Client: The target is U6 snRNA-associated Sm-like protein LSm8: MSTALESYIHRTVAIVTSDGRMIVGTLKGFDQAINLILDESHERVFSSSQGVEQVVLGLYIVRGDNVAVIGEIDEETDSALDLGNIRAEPLNSVVH

The starting antibody Fv, numbered sequentially along each chain, is: VH: QVQLVQSGAEVKKPGSSVKVSCKASGYTLTSYDMHWVRQAPGQGLEWMGIILRHSSNTYYNQRFKGRVTITADESTSTAYMELSSLRSEDTAVYYCAREDGRYLTMDYWGQGTLVTVSS VL: DIVMTQTPLSLSVTPGQPASISCRSSQSFDSDLDPILRHWYLQKPGQSPQLLIYKLSSRASGVPDRFSGSGSGTDFTLKISRVEAEDVGVYYCMQLSFSLYTFGQGTKLEIK

Predicted structure:
Amino acid sequence: MSTALESYIHRTVAIVTSDGRMIVGTLKGFDQAINLILDESHERVFSSSQGVEQVVLGLYIVRGDNVAVIGEIDEETDSALDLGNIRAEPLNSVVH
Amino acid sequence: QVQLVQSGAEVKKPGSSVKVSCKASGYTLTSYDMHWVRQAPGQGLEWMGIILRHSSNTYYNQRFKGRVTITADESTSTAYMELSSLRSEDTAVYYCAREDGRYLTMDYWGQGTLVTVSS
Amino acid sequence: DIVMTQTPLSLSVTPGQPASISCRSSQSFDSDLDPILRHWYLQKPGQSPQLLIYKLSSRASGVPDRFSGSGSGTDFTLKISRVEAEDVGVYYCMQLSFSLYTFGQGTKLEIK
């Protein structure tokens, strides 16, 4: 279970929370409950009318019971994106 | 200027509930996480819980065993902490504190609200 | 849960003399995380707490340079190189875990 997370240490990850937020940051650590500490993090806020807003969070804890998806960001692909021109509906809350 | 102003002192009987308010000005309330911390007379600080930005989730110190409820009302820029099933040991000053998102620190604190629980 | 132990619990200091307050945490993560999770707060008489030192050793805005923080492993320390009358109050160490914010018991500083 935690083996995949160990491979993400010091890498840029995207976290989709159960309440529908996307948080991007560098994974600094985690525990056995999948609580995460991210550094240099921001939230990406999607809307149908504006580009993706990046809201600075800095050092941030994502609690394990709020983690829905974890993925590694490919920095080369991500840096080529023009977030200011992306339009998408806001993420929905994940109900389990 | 950032300011957190809390409701006034309360006297409560054991077994009742109290709801302390914390009105924020100088920033958008739900853009920052908000902590609640209490301090019994002559004692140290005790972390009670947090409401995350956009009122998305709350997390509590397990010592309170579900007696604490933290909420926020964006339309009035006011955060609330409700403590139920009050005991004499809950006599304390209750503080709200805004979290600095860069460092996970509490950078602005309310003035405190004394809650006295006595029969 | 993290247990935070401060020593001493009180101290009286002659103005101009140094002071040292130690905090021992029951939990240490590693040399990269520990510093960024460790902070100090000061509560002056009759006031709300205020941030004093963040990230182990960084002074908050308006904090004089006579205050310094350091530490490694399970222990971290707040030092005041020359205590002044305005430094009276209760000093609290604080450390985060991944899910909790834990304060030490506090150290009351008095002028003698």

Consultant: Every structure and binding outcome here comes from prediction, not measurement.

Client: Does VL S99T sacrifice binding strength?

Consultant: No, predicted strength improves. In CDR-L3, the serine hydrogen-bonds to target R63 through backbone, whereas threonine packs against that residue. Its extra methyl group probably offers the long arginine side chain more surface to rest on. This mutant becomes the parent sequence.

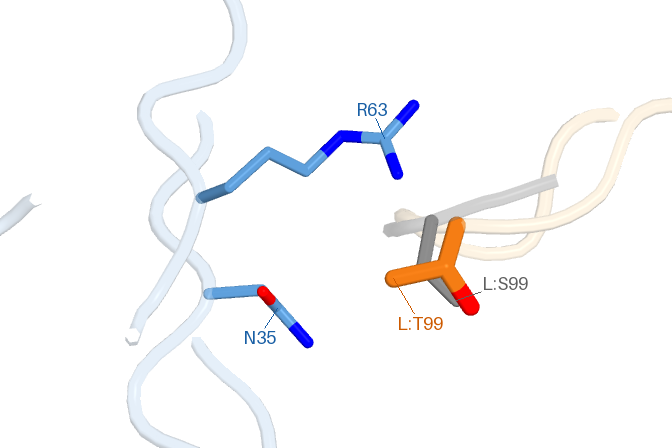
VL S99T beside target N35 and R63, with the old side chain gray, the new one orange and target residues blue. Only one of the repeated predictions is pictured each time, with dashes for its possible hydrogen bonds; the text goes by what most predictions agree on, which may be fewer bonds.

Client: Does VL F98V cost us anything in binding?

Consultant: Yes, a great deal of predicted binding is lost. This CDR-L3 phenylalanine lies across target G29, F30, D31, N35 and I37, and with valine no reliable bound arrangement emerges. Valine is likely too short to cover that patch. The parent sequence stays.

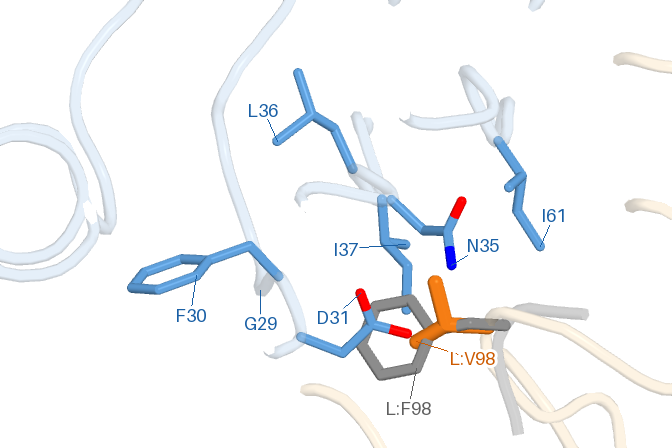
VL F98V with target G29, F30, D31, N35, L36, I37 and I61.

Client: Does VH R53L + VH G101F + VL T99R bind more tightly or more loosely than the parent sequence?

Consultant: Far more loosely, by prediction, so none is kept. In the parent sequence, VH R53 in CDR-H2 rests against target L57 and Y60, VH G101 in CDR-H3 grazes target L57 and G58, and VL T99 meets target R63. The mutant cannot be placed with confidence. Lost packing, added bulk or repulsion between arginines could each contribute, but this mutant cannot separate them.

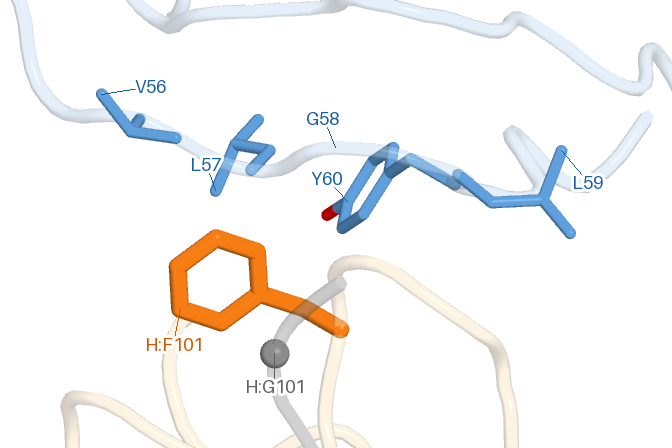
VH G101F, laid onto the earlier design's pose, with target V56 through Y60.

Client: Is VH Y103W predicted to strengthen or weaken binding?

Consultant: To weaken it. Either ring at this CDR-H3 position only brushes target L59, so tryptophan adds no useful contact, while VL L37 loses its packing against target I37. The larger ring may disturb the neighboring loops. Tyrosine stays.

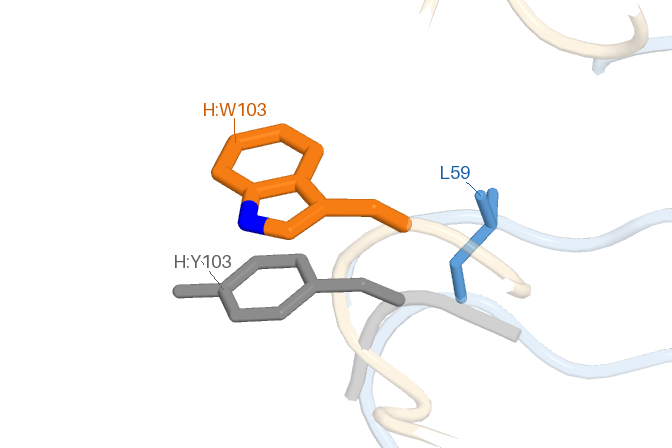
VH Y103W with target L59.

Client: Would VH L52Y be considered an affinity-maturing change?

Consultant: No, it sharply erodes predicted affinity and is dropped. This CDR-H2 leucine has no consistent contact with the target, yet tyrosine leaves the model without a convincing complex. Lost contacts cannot explain that; perhaps there is too little room for a rigid aromatic ring.

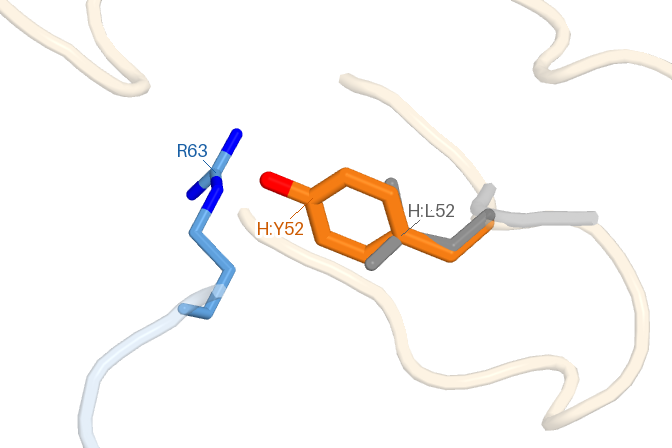
VH L52Y, laid onto the earlier design's pose, with target R63.

Client: Tell me plainly whether VH G101F alone helps or harms binding.

Consultant: It harms predicted binding badly. Glycine sits just within reach of target L57 and G58, and phenylalanine yields no dependable docking, probably because its ring crowds that target strand. This substitution could account for the triple mutant's result, though that does not clear the other two. The parent sequence is unchanged.

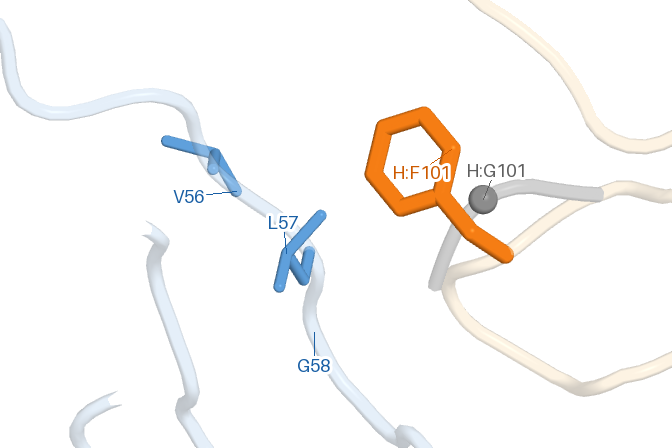
VH G101F with target V56, L57 and G58.

Client: Does VH L52E sacrifice binding strength?

Consultant: No, computed strength improves. Where leucine has no lasting partner, glutamate hydrogen-bonds to target Y60 and packs against it. Other CDR-H2 residues gain too: VH R53 hydrogen-bonds to the backbone of target L57, VH H54 meets target V55, and VH N57 hydrogen-bonds to target D19. The bond from VH Y59 to target D65 disappears, as does the packing of VL L37 on target I37. A flexible hydrogen-bond acceptor seems to seat the whole loop better. VH L52E joins VL S99T in the parent sequence.

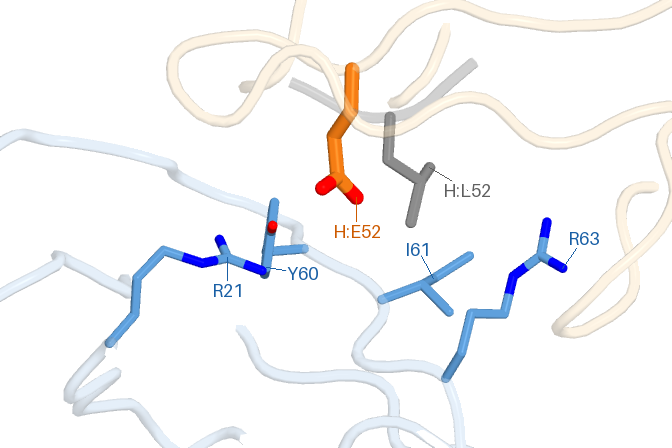
VH L52E with target R21, Y60, I61 and R63.

Client: Does VH G101P cost us anything?

Consultant: No cost; predicted binding holds. Glycine and proline both make a backbone-to-backbone hydrogen bond with target L59. Proline has no amide hydrogen to donate, so the bond presumably uses its carbonyl. The position appears to need compactness more than glycine's flexibility. Without a gain, the parent sequence stays as it is.

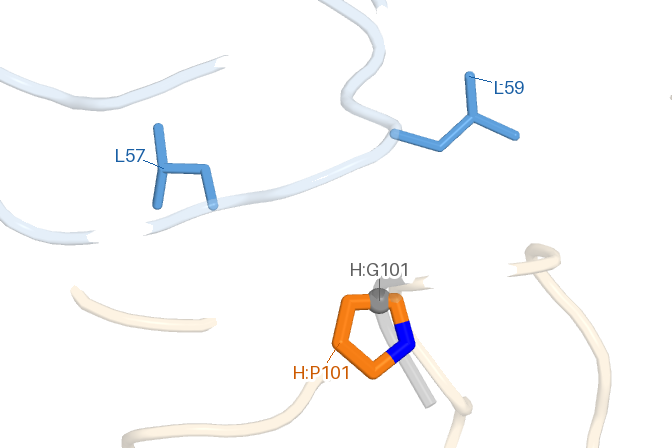
VH G101P with target L57 and L59.

Client: Does VH R53L on its own bind more tightly or more loosely than the parent sequence?

Consultant: More loosely, according to the prediction. Arginine hydrogen-bonds to the backbone of target L57 and L59 and lies against target L57 and Y60. Leucine keeps no stable contact, and VH H54 also lets go of target V55. This stretch of target seems to suit a long side chain that donates hydrogen bonds, which leucine cannot do. Arginine is retained.

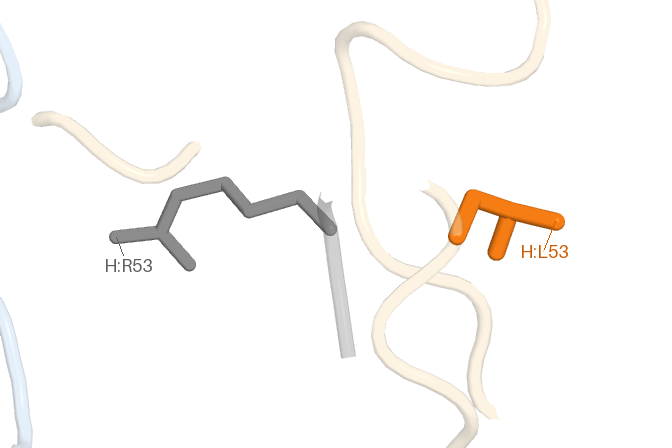
VH R53L, with the old binder laid onto the new pose and no target residue close enough to draw.

Client: Is VL I36D predicted to strengthen or weaken binding?

Consultant: Neither; predicted binding stays about the same. This CDR-L1 isoleucine touches target L59. Aspartate keeps that contact and adds packing and a salt bridge with target K28. The cost of taking water away from the charges may cancel their attraction. The substitution is not carried forward.

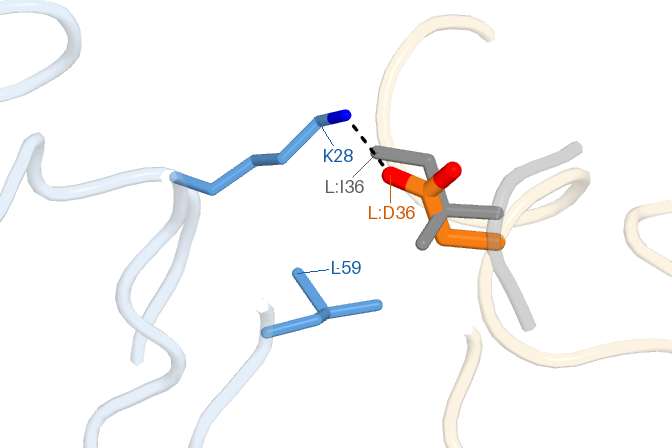
VL I36D with target K28 and L59.

Client: Would VH G101P + VL D32E + VL F98L count as affinity-maturing?

Consultant: Yes, it matures predicted affinity. VH P101 preserves the backbone bond with target L59. In CDR-L1, VL D32 packs against and hydrogen-bonds to target H10; the longer glutamate keeps the bond and reaches target K28 for a salt bridge. VL L98 gives up phenylalanine's contacts with target G29 and L36, retains F30, D31, N35 and I37, and adds I61, so leucine apparently has the reach that valine lacks. VL F29 also settles against target D31.

The proline is neutral alone, but no single substitution can be credited here. All three enter the parent sequence.

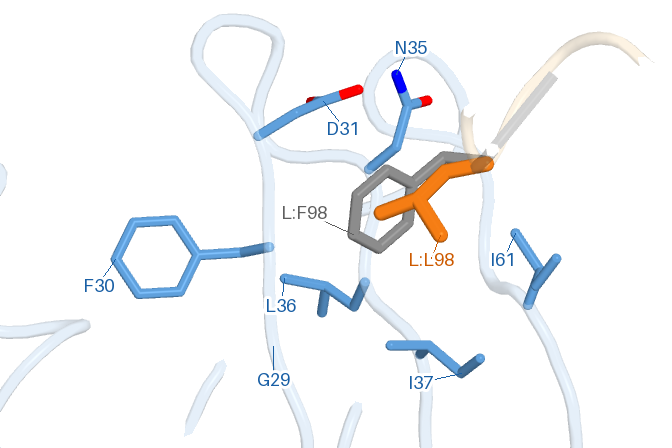
VL F98L with target G29, F30, D31, N35, L36, I37 and I61.

Client: Plainly, does VH H54R help or harm?

Consultant: Neither, really, in the prediction. Histidine lies against target V55 and L57. Arginine keeps the V55 contact and forms a salt bridge with target E43, but VH R53 loses its bond to the target L59 backbone and VL F29 leaves target D31. The gains and losses plausibly balance, and histidine stays.

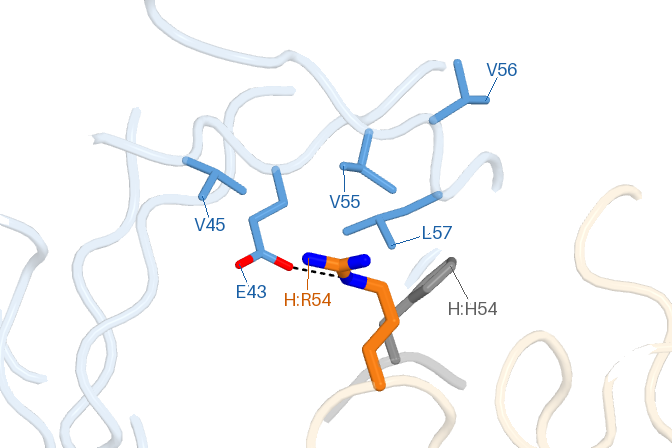
VH H54R with target E43, V45, V55, V56 and L57.

Client: Does VH E52D + VH L104I + VL L37V sacrifice binding strength?

Consultant: Yes, predicted strength falls steeply. VH D52 keeps the salt bridge that glutamate now makes with target R21, and the hydrogen bond to target Y60, but no longer packs on that ring. In CDR-H3, VH I104 contacts target L59 and I61 as leucine does, and either residue at VL 37 only skims target I37.

Elsewhere, VL L98 gains a backbone hydrogen bond with target R63, while three contacts go: VH R53 with the target L59 backbone, VH S55 with target R21, and VL F29 with target D31. The shorter acid may pull CDR-H2 out of place, but these modest changes do not fully explain so large a drop or single out one substitution. None is kept.

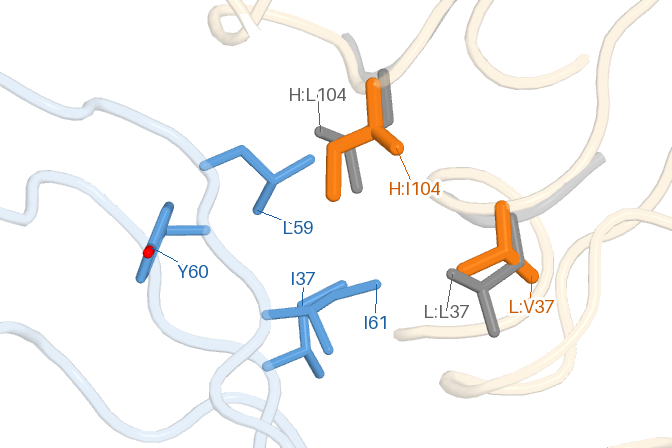
VH L104I and VL L37V with target I37, L59, Y60 and I61.

Client: Does VL E32G cost us anything in binding?

Consultant: No, modelled binding holds. Glycine gives up the hydrogen bond to target H10 and the salt bridge with target K28, and VL F29 slips off target D31, so these contacts seem to contribute little overall. That hints that VL F98L matters more in the earlier gain, though no mutant isolates it. The parent sequence keeps glutamate.

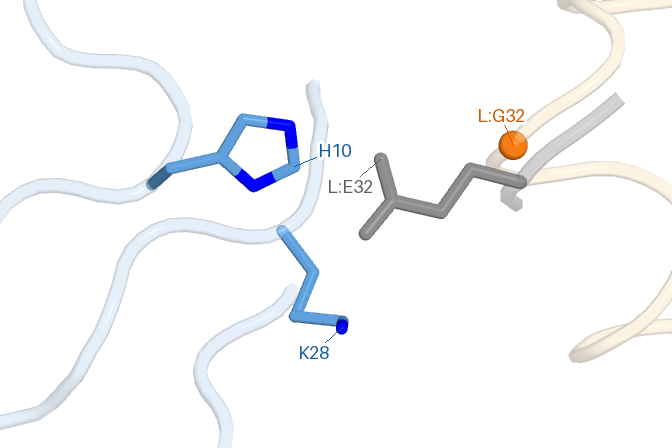
VL E32G with target H10 and K28.

Client: Does VH N57T bind more tightly or more loosely than the parent sequence?

Consultant: It is expected to bind more loosely. Asparagine hydrogen-bonds to target D19, whereas threonine hardly reaches target D19 and R21. VH E52 also loses its salt bridge with target R21, VH R53 its packing on target Y60, and VH H54 its packing on target L57. The amide probably helps hold CDR-H2 in position, and asparagine stays.

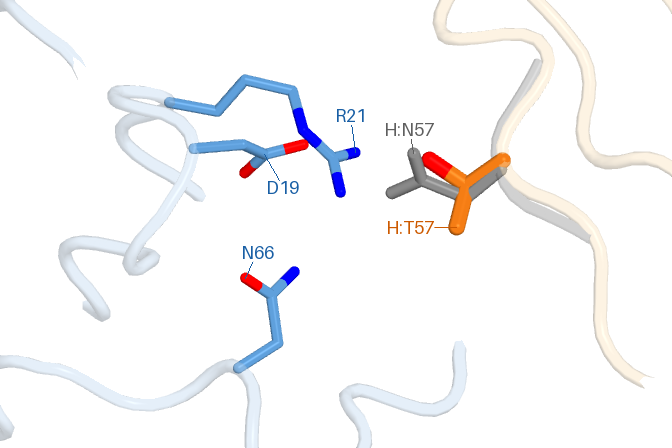
VH N57T with target D19, R21 and N66.

Client: Which design comes out best overall?

Consultant: The one carrying VH L52E + VH G101P + VL D32E + VL F98L + VL S99T. Its predicted binding is far better than that of the starting design, with moderate confidence in the modelled interface. Its sequence is: VH: QVQLVQSGAEVKKPGSSVKVSCKASGYTLTSYDMHWVRQAPGQGLEWMGIIERHSSNTYYNQRFKGRVTITADESTSTAYMELSSLRSEDTAVYYCAREDPRYLTMDYWGQGTLVTVSS VL: DIVMTQTPLSLSVTPGQPASISCRSSQSFDSELDPILRHWYLQKPGQSPQLLIYKLSSRASGVPDRFSGSGSGTDFTLKISRVEAEDVGVYYCMQLSLTLYTFGQGTKLEIK

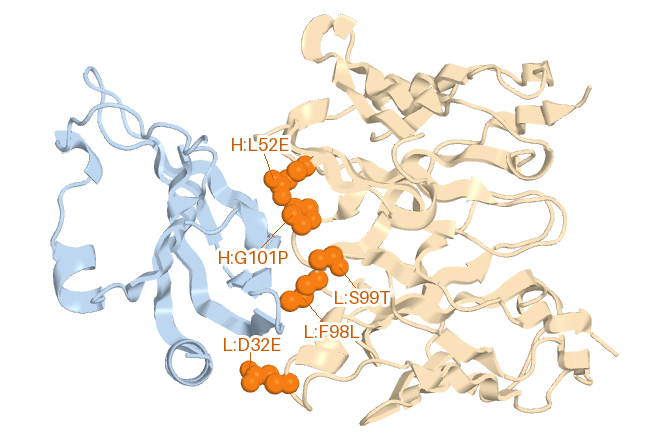
The whole final complex, with the target pale blue, the binder pale orange and side chains that differ from the start as orange spheres.

Client: What does this target want from a binder?

Consultant: The predictions favor a polar network in CDR-H2: glutamate at VH 52 for target Y60 and R21, arginine at VH 53 for the backbone of target L57 and L59, and asparagine at VH 57 for target D19. In CDR-H3, they favor a compact glycine or proline at VH 101, pairing with the target L59 backbone, while the retained VH L104 covers target L59 and I61. In CDR-L3, they favor a sizeable hydrophobic residue, leucine or phenylalanine, at VL 98 over target F30 and I37, and threonine at VL 99 against target R63.

They argue against aromatic bulk at VH 52 or 101, tryptophan at VH 103, valine at VL 98, leucine at VH 53 and threonine at VH 57. Even conservative substitutions can be costly in combination. Salt bridges to target K28 or E43 bring no clear predicted benefit, so the priority is to preserve the CDR-H2 network and the CDR-L3 packing.